# Shaping a helical minibinder against the antitoxin HicB

This site on the antitoxin HicB from Oerskovia posed a problem of mixed chemistry. Greasy side chains on a helix and its neighbouring strands lay among acidic ones, with arginines in the loops at one edge. A binder had to cover the hydrophobic surface without leaving the surrounding charges short of partners.

Target sequence: MSSTTYQAQVRRDGRWWFVYVPELDTAGQARTLSEARDVAQEVIGLYLDIEPETVSVELEIELPEAARELWTVAAEREAEARAAVAAAAAMRREAIRKMTHDGISQADSARALGISQQRVSQLIHS

Starting binder, a minibinder of 79 residues: MEKEELFKEIEKELFEELKKEVKESSSDDAMHITLLKLIRKLLDNYSHLFSKEDRKEIIRYLLRKMITFREELEELKKQ

Predicted starting complex, target first:
């Protein structure tokens, strides 16, 4: 018979990590996250009266709400920045393409735009 | 013995054993594992006094009480 894997919800509670096993409605406490799996196995084993080392556990770690919000916003800001950089690069490519269509050389385009001729070539061939 | 009195008797013995363990050992990050192992040992000693269903109820009771005792245990470790 394949082993049952229990879910353990781990959240910060003061200076401790609260380790809750919803399937059994039982819980333990850990000082560090590195101990949380062992705590879950021990409390499940205790509750079911089986050896803890036979218990398979999956941890779901919940960040404190304020930290989760900041982490999420930071990721969104990073994605927006990447999109803005990509859009600026696209606009620069289009500007150079318009200058080329007008018959302006890459050398003159570089001088007019204040960038290297190597950079103009990179933008055209990207 | 009434079930409520049994639970309190077990709780009292658990707390006394835990206080001894805290005072005798250097601060070890595994104290909460030690707590769970003490509960198992204690329940085995009392197993003839309660049903298997009561065992699960006693475990819930003790674990809930240990949450309220965690600050007291931290104070003992500072001594």
């Amino acid at each position: 018979m394949s082993s049952t894997t229990y879910q353990a919800q781990v959240r910060r509670d003061g200076r401790w990590w609260f380790v809750y096993v919803p399937e059994l409605d039982t819980a333990g406490q850990a000082r560090t996250l590195s101990e949380a799996r062992d705590v879950a196995q021990e409390v499940i084993g205790l509750y079911l009266d089986i050896e803890p080392e036979t218990v398979s556990v999956e941890l779901e770690i919940e960040l404190p709400e304020a930290a989760r919000e900041l982490w999420t916003v930071a990721a969104e800001r990073e994605a927006e920045a990447r999109a803005a950089v990509a859009a600026a690069a696209a606009m620069r490519r289009e500007a150079i393409r318009k200058m080329t269509h007008d018959g302006i050389s890459q050398a003159d385009s570089a001088r007019a735009l204040g960038i290297s001729q190597q950079r103009v070539s990179q933008l055209i061939h990207s | 013995m009434e079930k409520e009195e049994l639970f309190k008797e077990i709780e009292k013995e658990l707390f006394e054993e835990l206080k001894k363990e805290v005072k005798e050992s250097s601060s070890d990050d595994a104290m909460h594992i030690t707590l769970l192992k003490l509960i198992r040992k204690l329940l085995d000693n009392y197993s003839h006094l309660f049903s298997k269903e009561d065992r699960k109820e006693i475990i819930r009771y003790l674990l809930r009480k240990m949450i309220t005792f965690r600050e007291e245990l931290e104070e003992l470790k500072k001594q």

Every structure and binding effect described here was predicted by computation, and none was measured. The binder met the target mainly through its second and third helices. All mutations were in the binder, and each mutant was built on the best design so far and compared with it.

## The two contact helices

I33V+I39L, both in the second helix, came out ahead in the prediction. I33 had rested against the target's D38, V39 and E42. The smaller valine kept to D38 and V39 and gained a backbone hydrogen bond to the target's E35, while leucine at 39 touched the target's L46 as isoleucine had. Nearby, the binder's K37 formed a salt bridge with the target's E42, and the binder's D29 no longer crowded the like charge of E35. The helix may have seated more comfortably, though neither mutation could be credited alone. Both were carried forward.

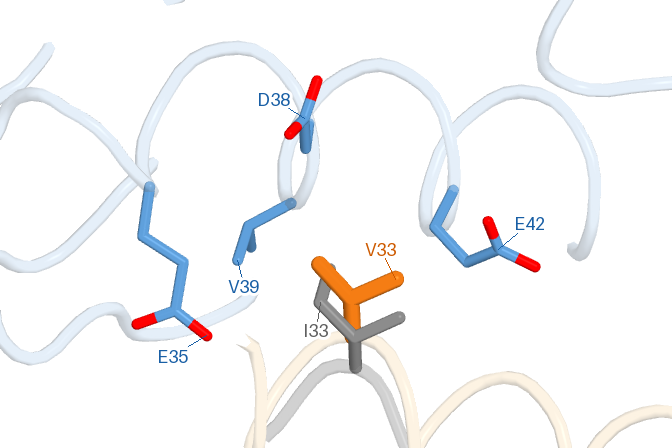
I33V beside the target's E35, D38, V39 and E42, with the old side chain gray, the new one orange and target residues blue. The close-ups each come from a single predicted structure, whose polar contacts are dashed; only those that persist from model to model count as bonds in the text.

V33W+R40L+R55K was predicted to bind far more weakly, and the model could not place it on the target with any certainty. The binder's R40 and R55 had both lain against the target's L46 and paired with its D49. Leucine removed one charge, lysine offered fewer hydrogen-bonding groups, and tryptophan put a large ring where a valine had fitted. Any of these could have been responsible.

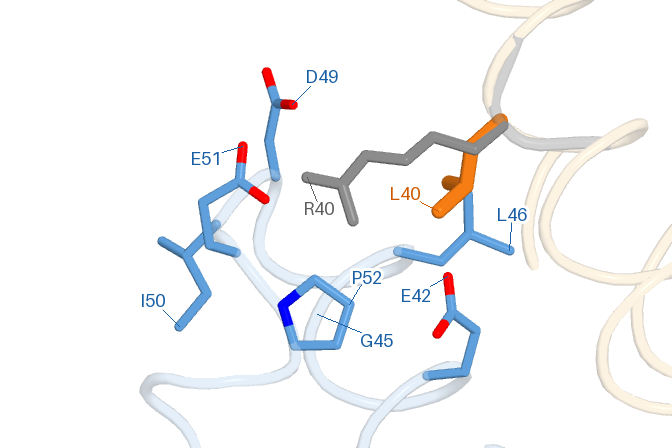
R40L laid onto the earlier design's pose, near the target's E42, L46, D49 and I50.

D29K+I67Y was far inferior by the score, and the binder adopted a different pose. In the third helix, I67 had nestled against F18, G28 and Q29 on the target's strands, whereas the tyrosine only grazed the target's W16. The lysine, in the loop before the second helix, made a salt bridge with the target's E42. The tyrosine may have been too large for its seat, or the reversed charge may have drawn the loop elsewhere.

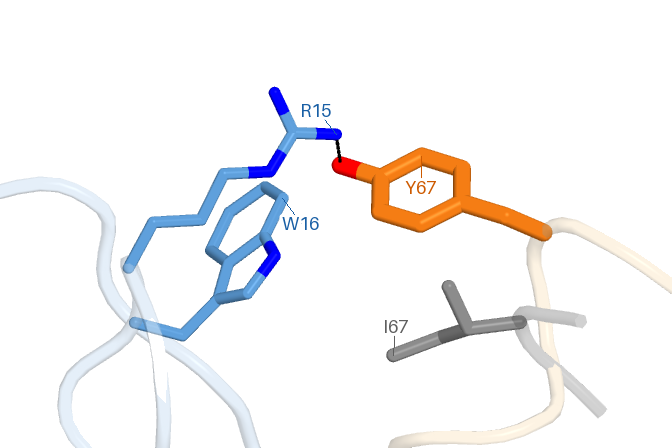
I67Y near the target's R15 and W16, with the old binder laid onto the new pose.

The predicted effect of E71P+E74T was strongly negative. These third-helix glutamates had flanked the target's W16, with E71 pairing with the target's R15 and E74 with its R31. Neither replacement held a lasting contact, and the binder's K37 also lost its salt bridge. Removing both acids from a basic edge was a plausible cause, as was putting proline, which lacks a backbone NH, inside a helix.

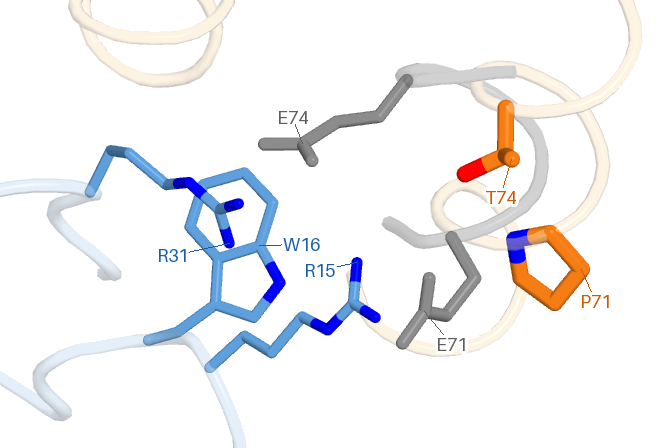
E71P and E74T beside the target's R15, W16 and R31.

## The hydrophobic centre and its margins

I59V was predicted to bind more tightly. This third-helix position sat against the target's L46 and Y47, and valine kept both contacts with one carbon fewer. The binder's L63 now reached the target's V43 and the binder's R40 paired with the target's E42, although the salt bridge from the binder's E74 was lost. The shorter side chain probably let the helices settle closer to the target. This mutant became the best design so far.

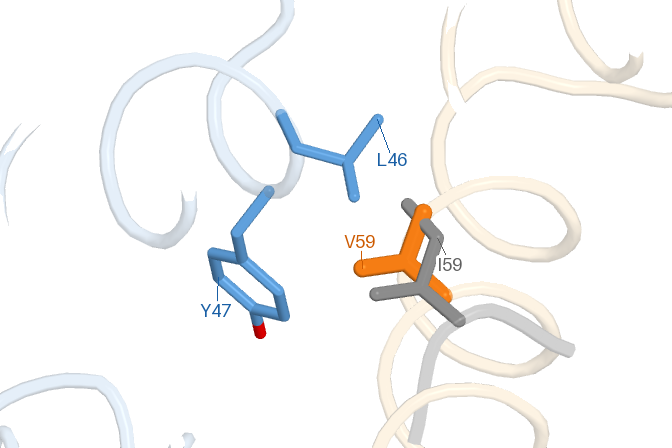
I59V against the target's L46 and Y47.

S26G left the prediction essentially unchanged and was not kept. Neither serine nor glycine at this loop position made a persistent contact with the target. The binder's I67 slipped away from the target's Q29, at no evident cost.

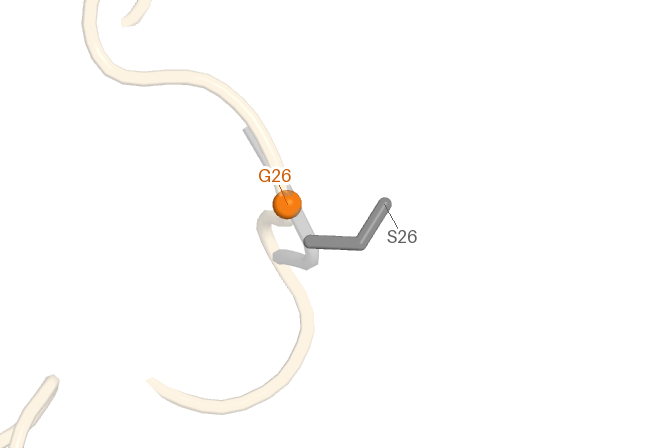
S26G, with no target residue close enough to be drawn.

V33L+L36I+E74K came out far behind in the prediction. Leucine at 33 touched the target's V39 and E42 but lacked the backbone hydrogen bond to E35, and the binder's M31 and H32 lost theirs too. Isoleucine at 36 gave up the target's V39 and V43, staying against E42 and reaching L46. Lysine at 74 left the target's W16 and brought a positive charge to an arginine-rich edge. The second helix appeared to have shifted, but its share of the damage could not be separated from that of the charge reversal.

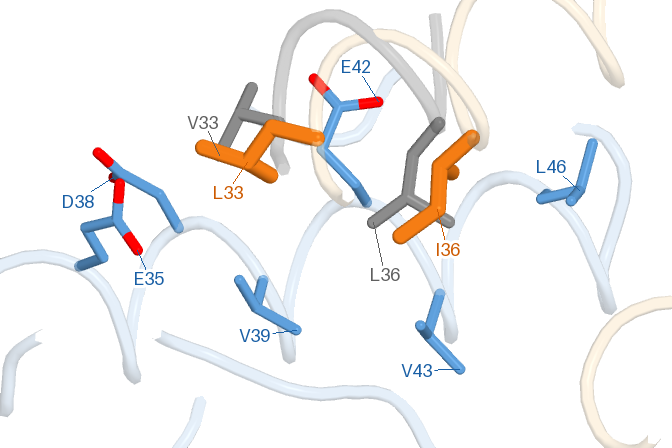
V33L and L36I along the target's E35, D38, V39, E42, V43 and L46.

H32G+R60K+R70A was superior by the score. H32, near the start of the second helix, had leaned on the target's W16, R31 and E35. Glycine kept just the backbone hydrogen bond to E35, while the binder's M31 gained contact with W16 and the binder's D28 paired with R31. In the third helix, lysine at 60 retained the hydrogen bonds to the backbone of the target's L24 and D25 and added a salt bridge with D25. It still lay against the target's Y47, without arginine's hydrogen bond to it.

Alanine at 70 stayed against the target's W16 but gave up the salt bridge with D13 and the contact with Q29. The binder's E71 also lost its pairing with the target's R15. Clearing bulk from around the tryptophan may have allowed a fit that outweighed these losses, although no mutation was tested separately. All three were carried forward.

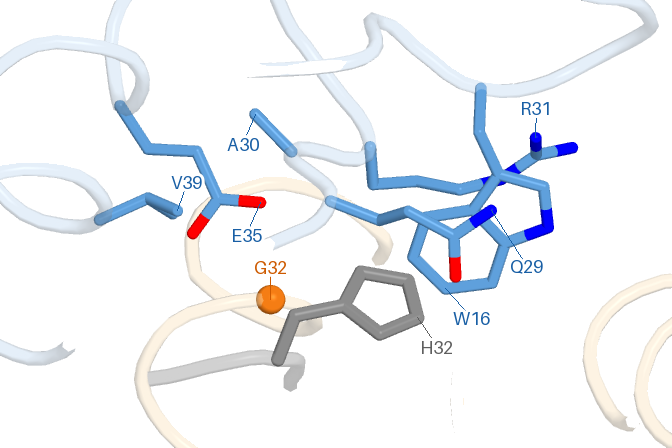
H32G among the target's W16, Q29, R31 and E35.

## The binder's loop and the target's strand edge

D29P+R64Y+K77A scored about level with the best design so far. D29 had only brushed the target's T32 and E35, and proline made a backbone hydrogen bond to T32. In the third helix, position 64 remained out of regular contact and alanine at 77 just skimmed the target's R31. Salt bridges from the binder's D28 and K37 were lost, perhaps offsetting any gain, and the mutant was set aside.

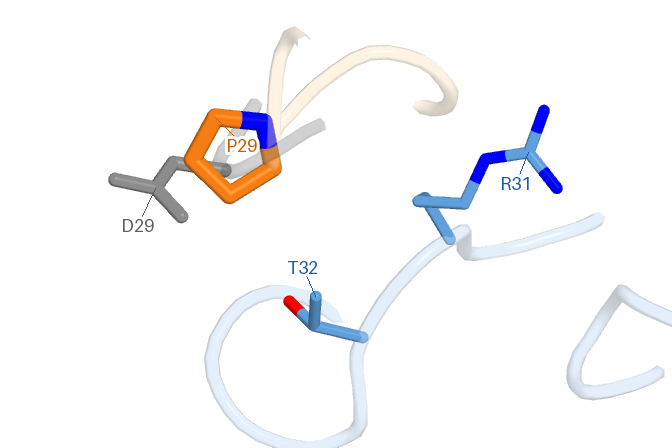
D29P near the target's R31 and T32.

D29F was expected to hurt. The phenylalanine found no stable partner on the target, and the binder's D28 and M31 both lost hold of the target's R31. The binder's K60 gained some contact with the target's D25. The ring seemed to disturb the loop without being buried in return.

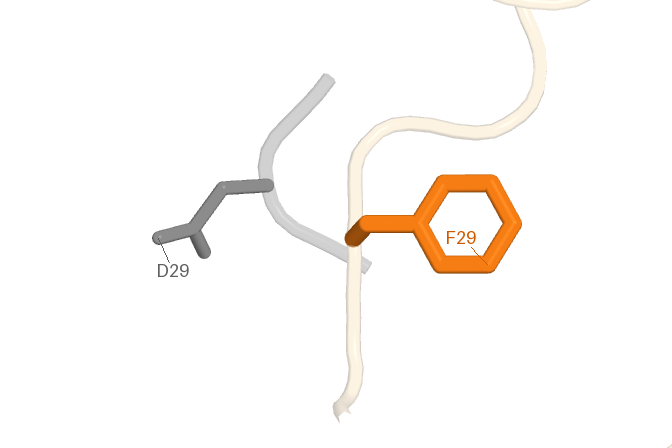
D29F with the old binder laid onto the new pose and no target residue close enough to be drawn.

S26G, tried again on the newer background, came out behind in the prediction. The position still had no direct partner, but the binder's M31 left the target's R31, G32 lost its hydrogen bond to the target's E35, and K37 lost its salt bridge. Added contacts from the binder's V33 and K60 did not compensate. A second glycine close to G32 may have made this stretch too flexible, which would fit the same mutation having been harmless while histidine occupied position 32.

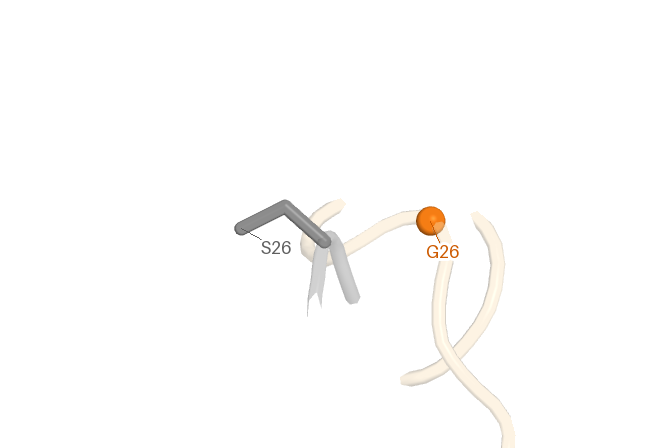
S26G with the old binder laid onto the new pose and no target residue near enough to be drawn.

R64Y+E74D made no appreciable difference to predicted binding and was not adopted. In the best design so far, E74 touched the target's R15, hydrogen-bonded to its W16 and again formed a salt bridge with its R31. Aspartate did all of this, suggesting that the carboxylate mattered more than the length of its stalk. The tyrosine had no consistent contact.

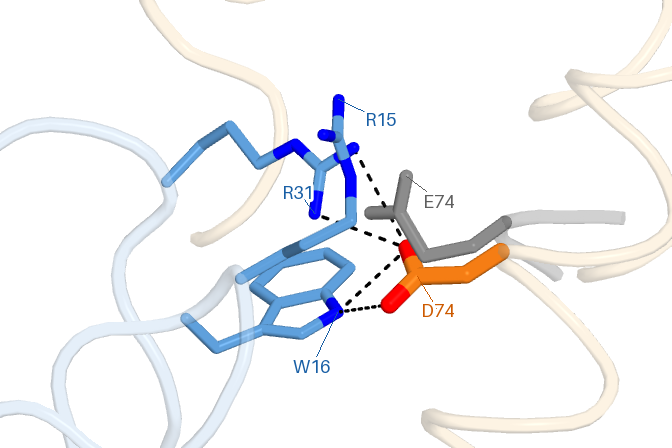
E74D beside the target's R15, W16 and R31.

For R64Y alone, the predicted effect was neutral. The arginine had not engaged the target, whereas the tyrosine here lay against A27 on a target strand. This peripheral contact apparently added too little to matter, and arginine stayed.

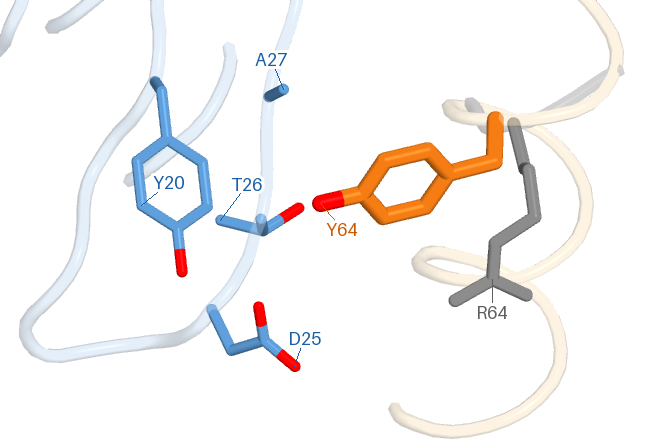
R64Y near the target's Y20, D25, T26 and A27.

D29P+R64Y came out neither ahead nor behind in the prediction. Proline again made its backbone bond to the target's T32. The tyrosine lay across the target's T26 and A27 and hydrogen-bonded to the backbone of D25, but the binder's K60 lost its own bond to that backbone, and the binder's D28 parted from the target's R31. Contacts seemed to have been traded rather than added, and neither mutation was kept.

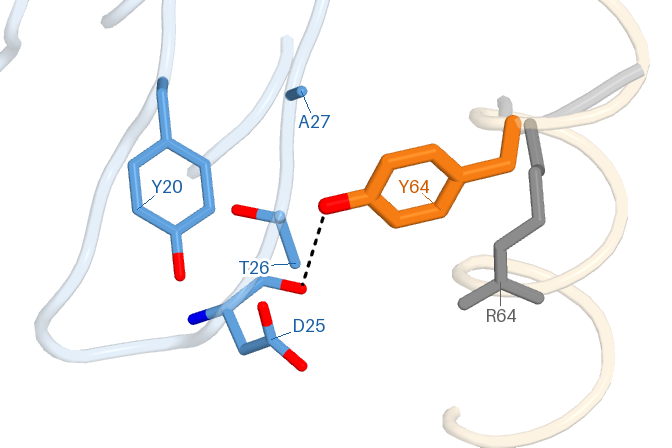
R64Y alongside the target's D25, T26 and A27.

## The two ends of the target helix

K37R+R55M+K78R was expected to hurt greatly, and no reliable complex emerged. The binder's K37 had paired with the target's E42, and its K78 had sat near the like charge of the target's R15. Arginine preserved both charges. Methionine at 55 could form neither the salt bridge with the target's D49 nor a side-chain hydrogen bond to the backbone of its L46. That made it the likeliest culprit chemically, though it was not tested alone.

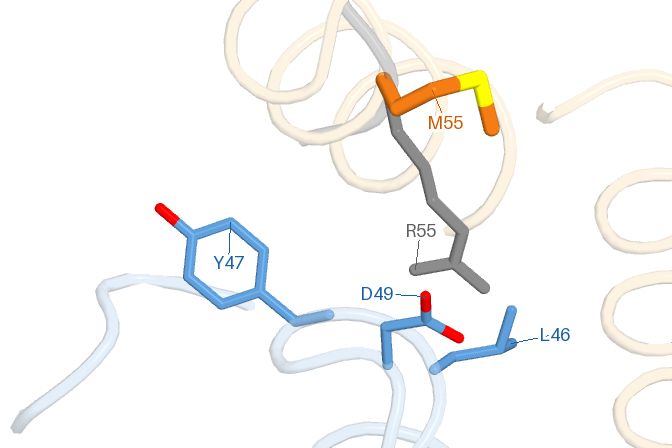
R55M laid onto the earlier design's pose, beside the target's L46, Y47 and D49.

R40F+R55L+A70I was far inferior by the score and also lacked a dependable pose. The binder's R40 had paired with the target's E42, lain along L46 and P52, and hydrogen-bonded to the backbone of I50. Replacing both it and R55 with hydrophobic residues probably left the polar end of the target helix unsatisfied. Isoleucine at 70 may also have crowded the target's W16.

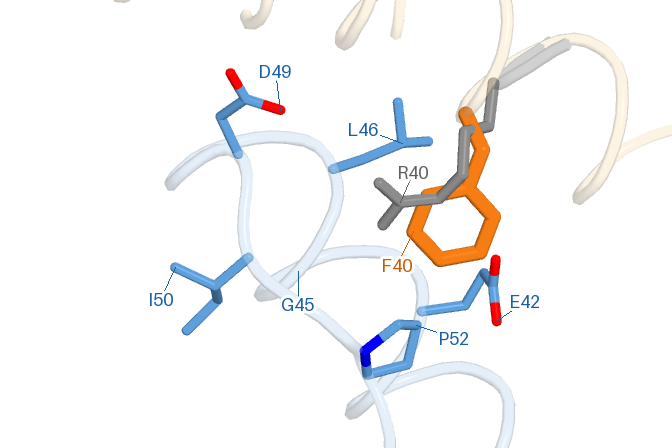
R40F laid onto the earlier design's pose, among the target's E42, L46, D49, I50 and P52.

D29P by itself had no clear predicted effect and was not retained. As before, the backbone hydrogen bond to the target's T32 came with the loss of the salt bridge between the binder's D28 and the target's R31. The binder's K77 also approached that like-charged arginine. The exchange appeared roughly even.

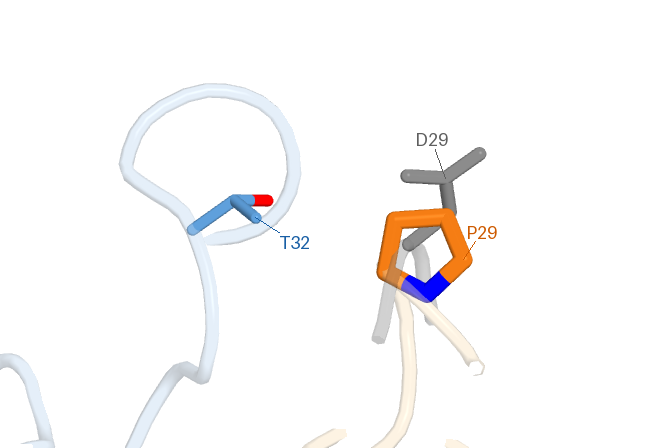
D29P next to the target's T32.

G32A+V33P+R40E was predicted to bind much more weakly, with no trustworthy placement on the target. The binder's G32 and V33 had both made backbone hydrogen bonds to the target's E35. Proline could not donate such a bond, and alanine added bulk at a close approach. Glutamate at 40 would have faced the target's acidic E42 and D49. Each was a credible cause.

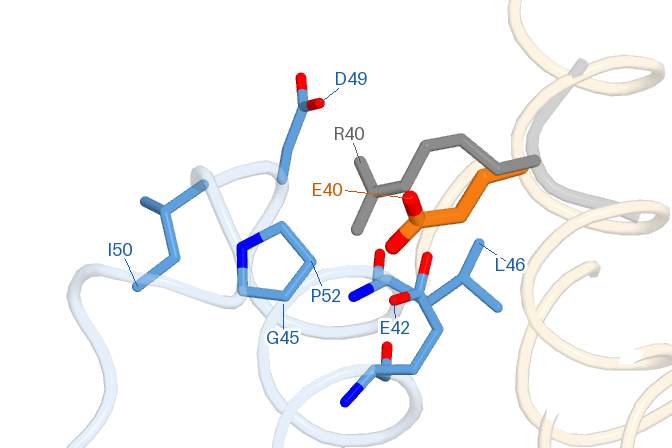
R40E laid onto the earlier design's pose, near the target's E42, L46, D49 and I50.

R55Y was about equal by the score, so arginine remained. Tyrosine kept the hydrogen bond to the backbone of the target's L46 and the contact with its D49, losing only the salt bridge. A positive charge was therefore dispensable here in the prediction. A donor with suitable reach may have mattered more, although the lysine mutant, with its two other mutations, left open whether any donor would serve.

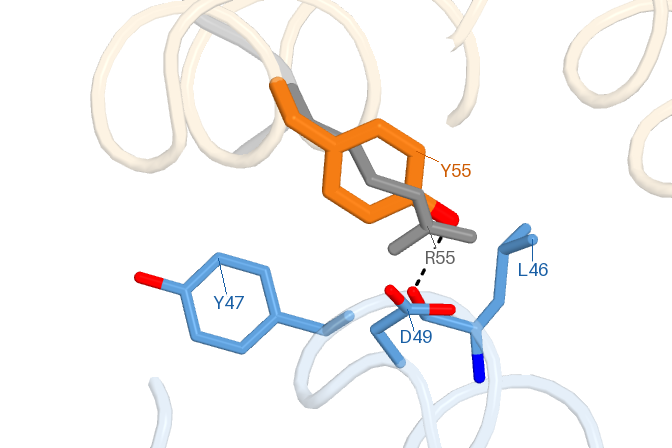
R55Y beside the target's L46, Y47 and D49.

## What the target wanted

The best design overall carried H32G+I33V+I39L+I59V+R60K+R70A. It came out far ahead of the start in the prediction, and its interface was modelled with confidence.

Final sequence: MEKEELFKEIEKELFEELKKEVKESSSDDAMGVTLLKLLRKLLDNYSHLFSKEDRKEIVKYLLRKMITFAEELEELKKQ

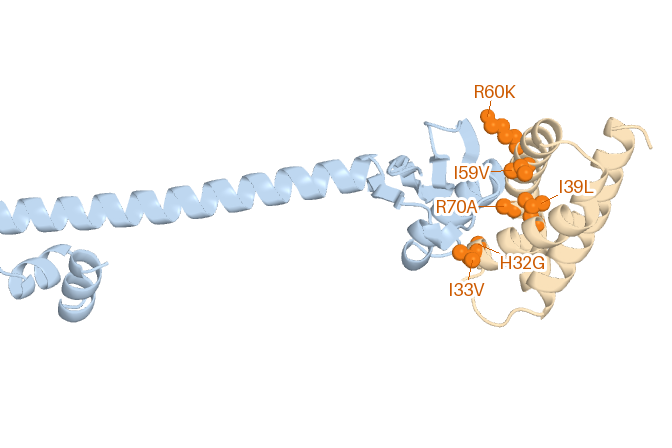
The whole final complex, with the target pale blue, the binder pale orange and the side chains that differ from the start as orange spheres.

The predictions favored a centre of modest aliphatic side chains. The binder's V33, L36, L39, V59 and L63 covered the target's V39, V43, L46 and Y47, while the binder's I67 rested on the target's F18. Valine at 59 was the only isolated improvement. The favored design also had small residues at 32 and 70, methionine at 31 against the target's W16, and backbone hydrogen bonds from 32 and 33 to the target's E35.

Around the rim, the predictions favored complementary polar groups: the binder's K37 and R40 at the target's E42, its K60 at the target's D25, and its D28 and either acid at 74 facing the target's R31. At position 55, arginine or tyrosine could reach the backbone of the target's L46. Tyrosine at 64 and proline at 29 brought no predicted gain.

The predictions disfavored phenylalanine at 29, and glycine at 26 once 32 was also glycine. Combinations that replaced R40, removed the acid at 74, put a non-donor at 55, enlarged 33 or 67, or introduced proline into a contact helix all scored far worse. Those changes were best avoided, though each had been seen only alongside other mutations.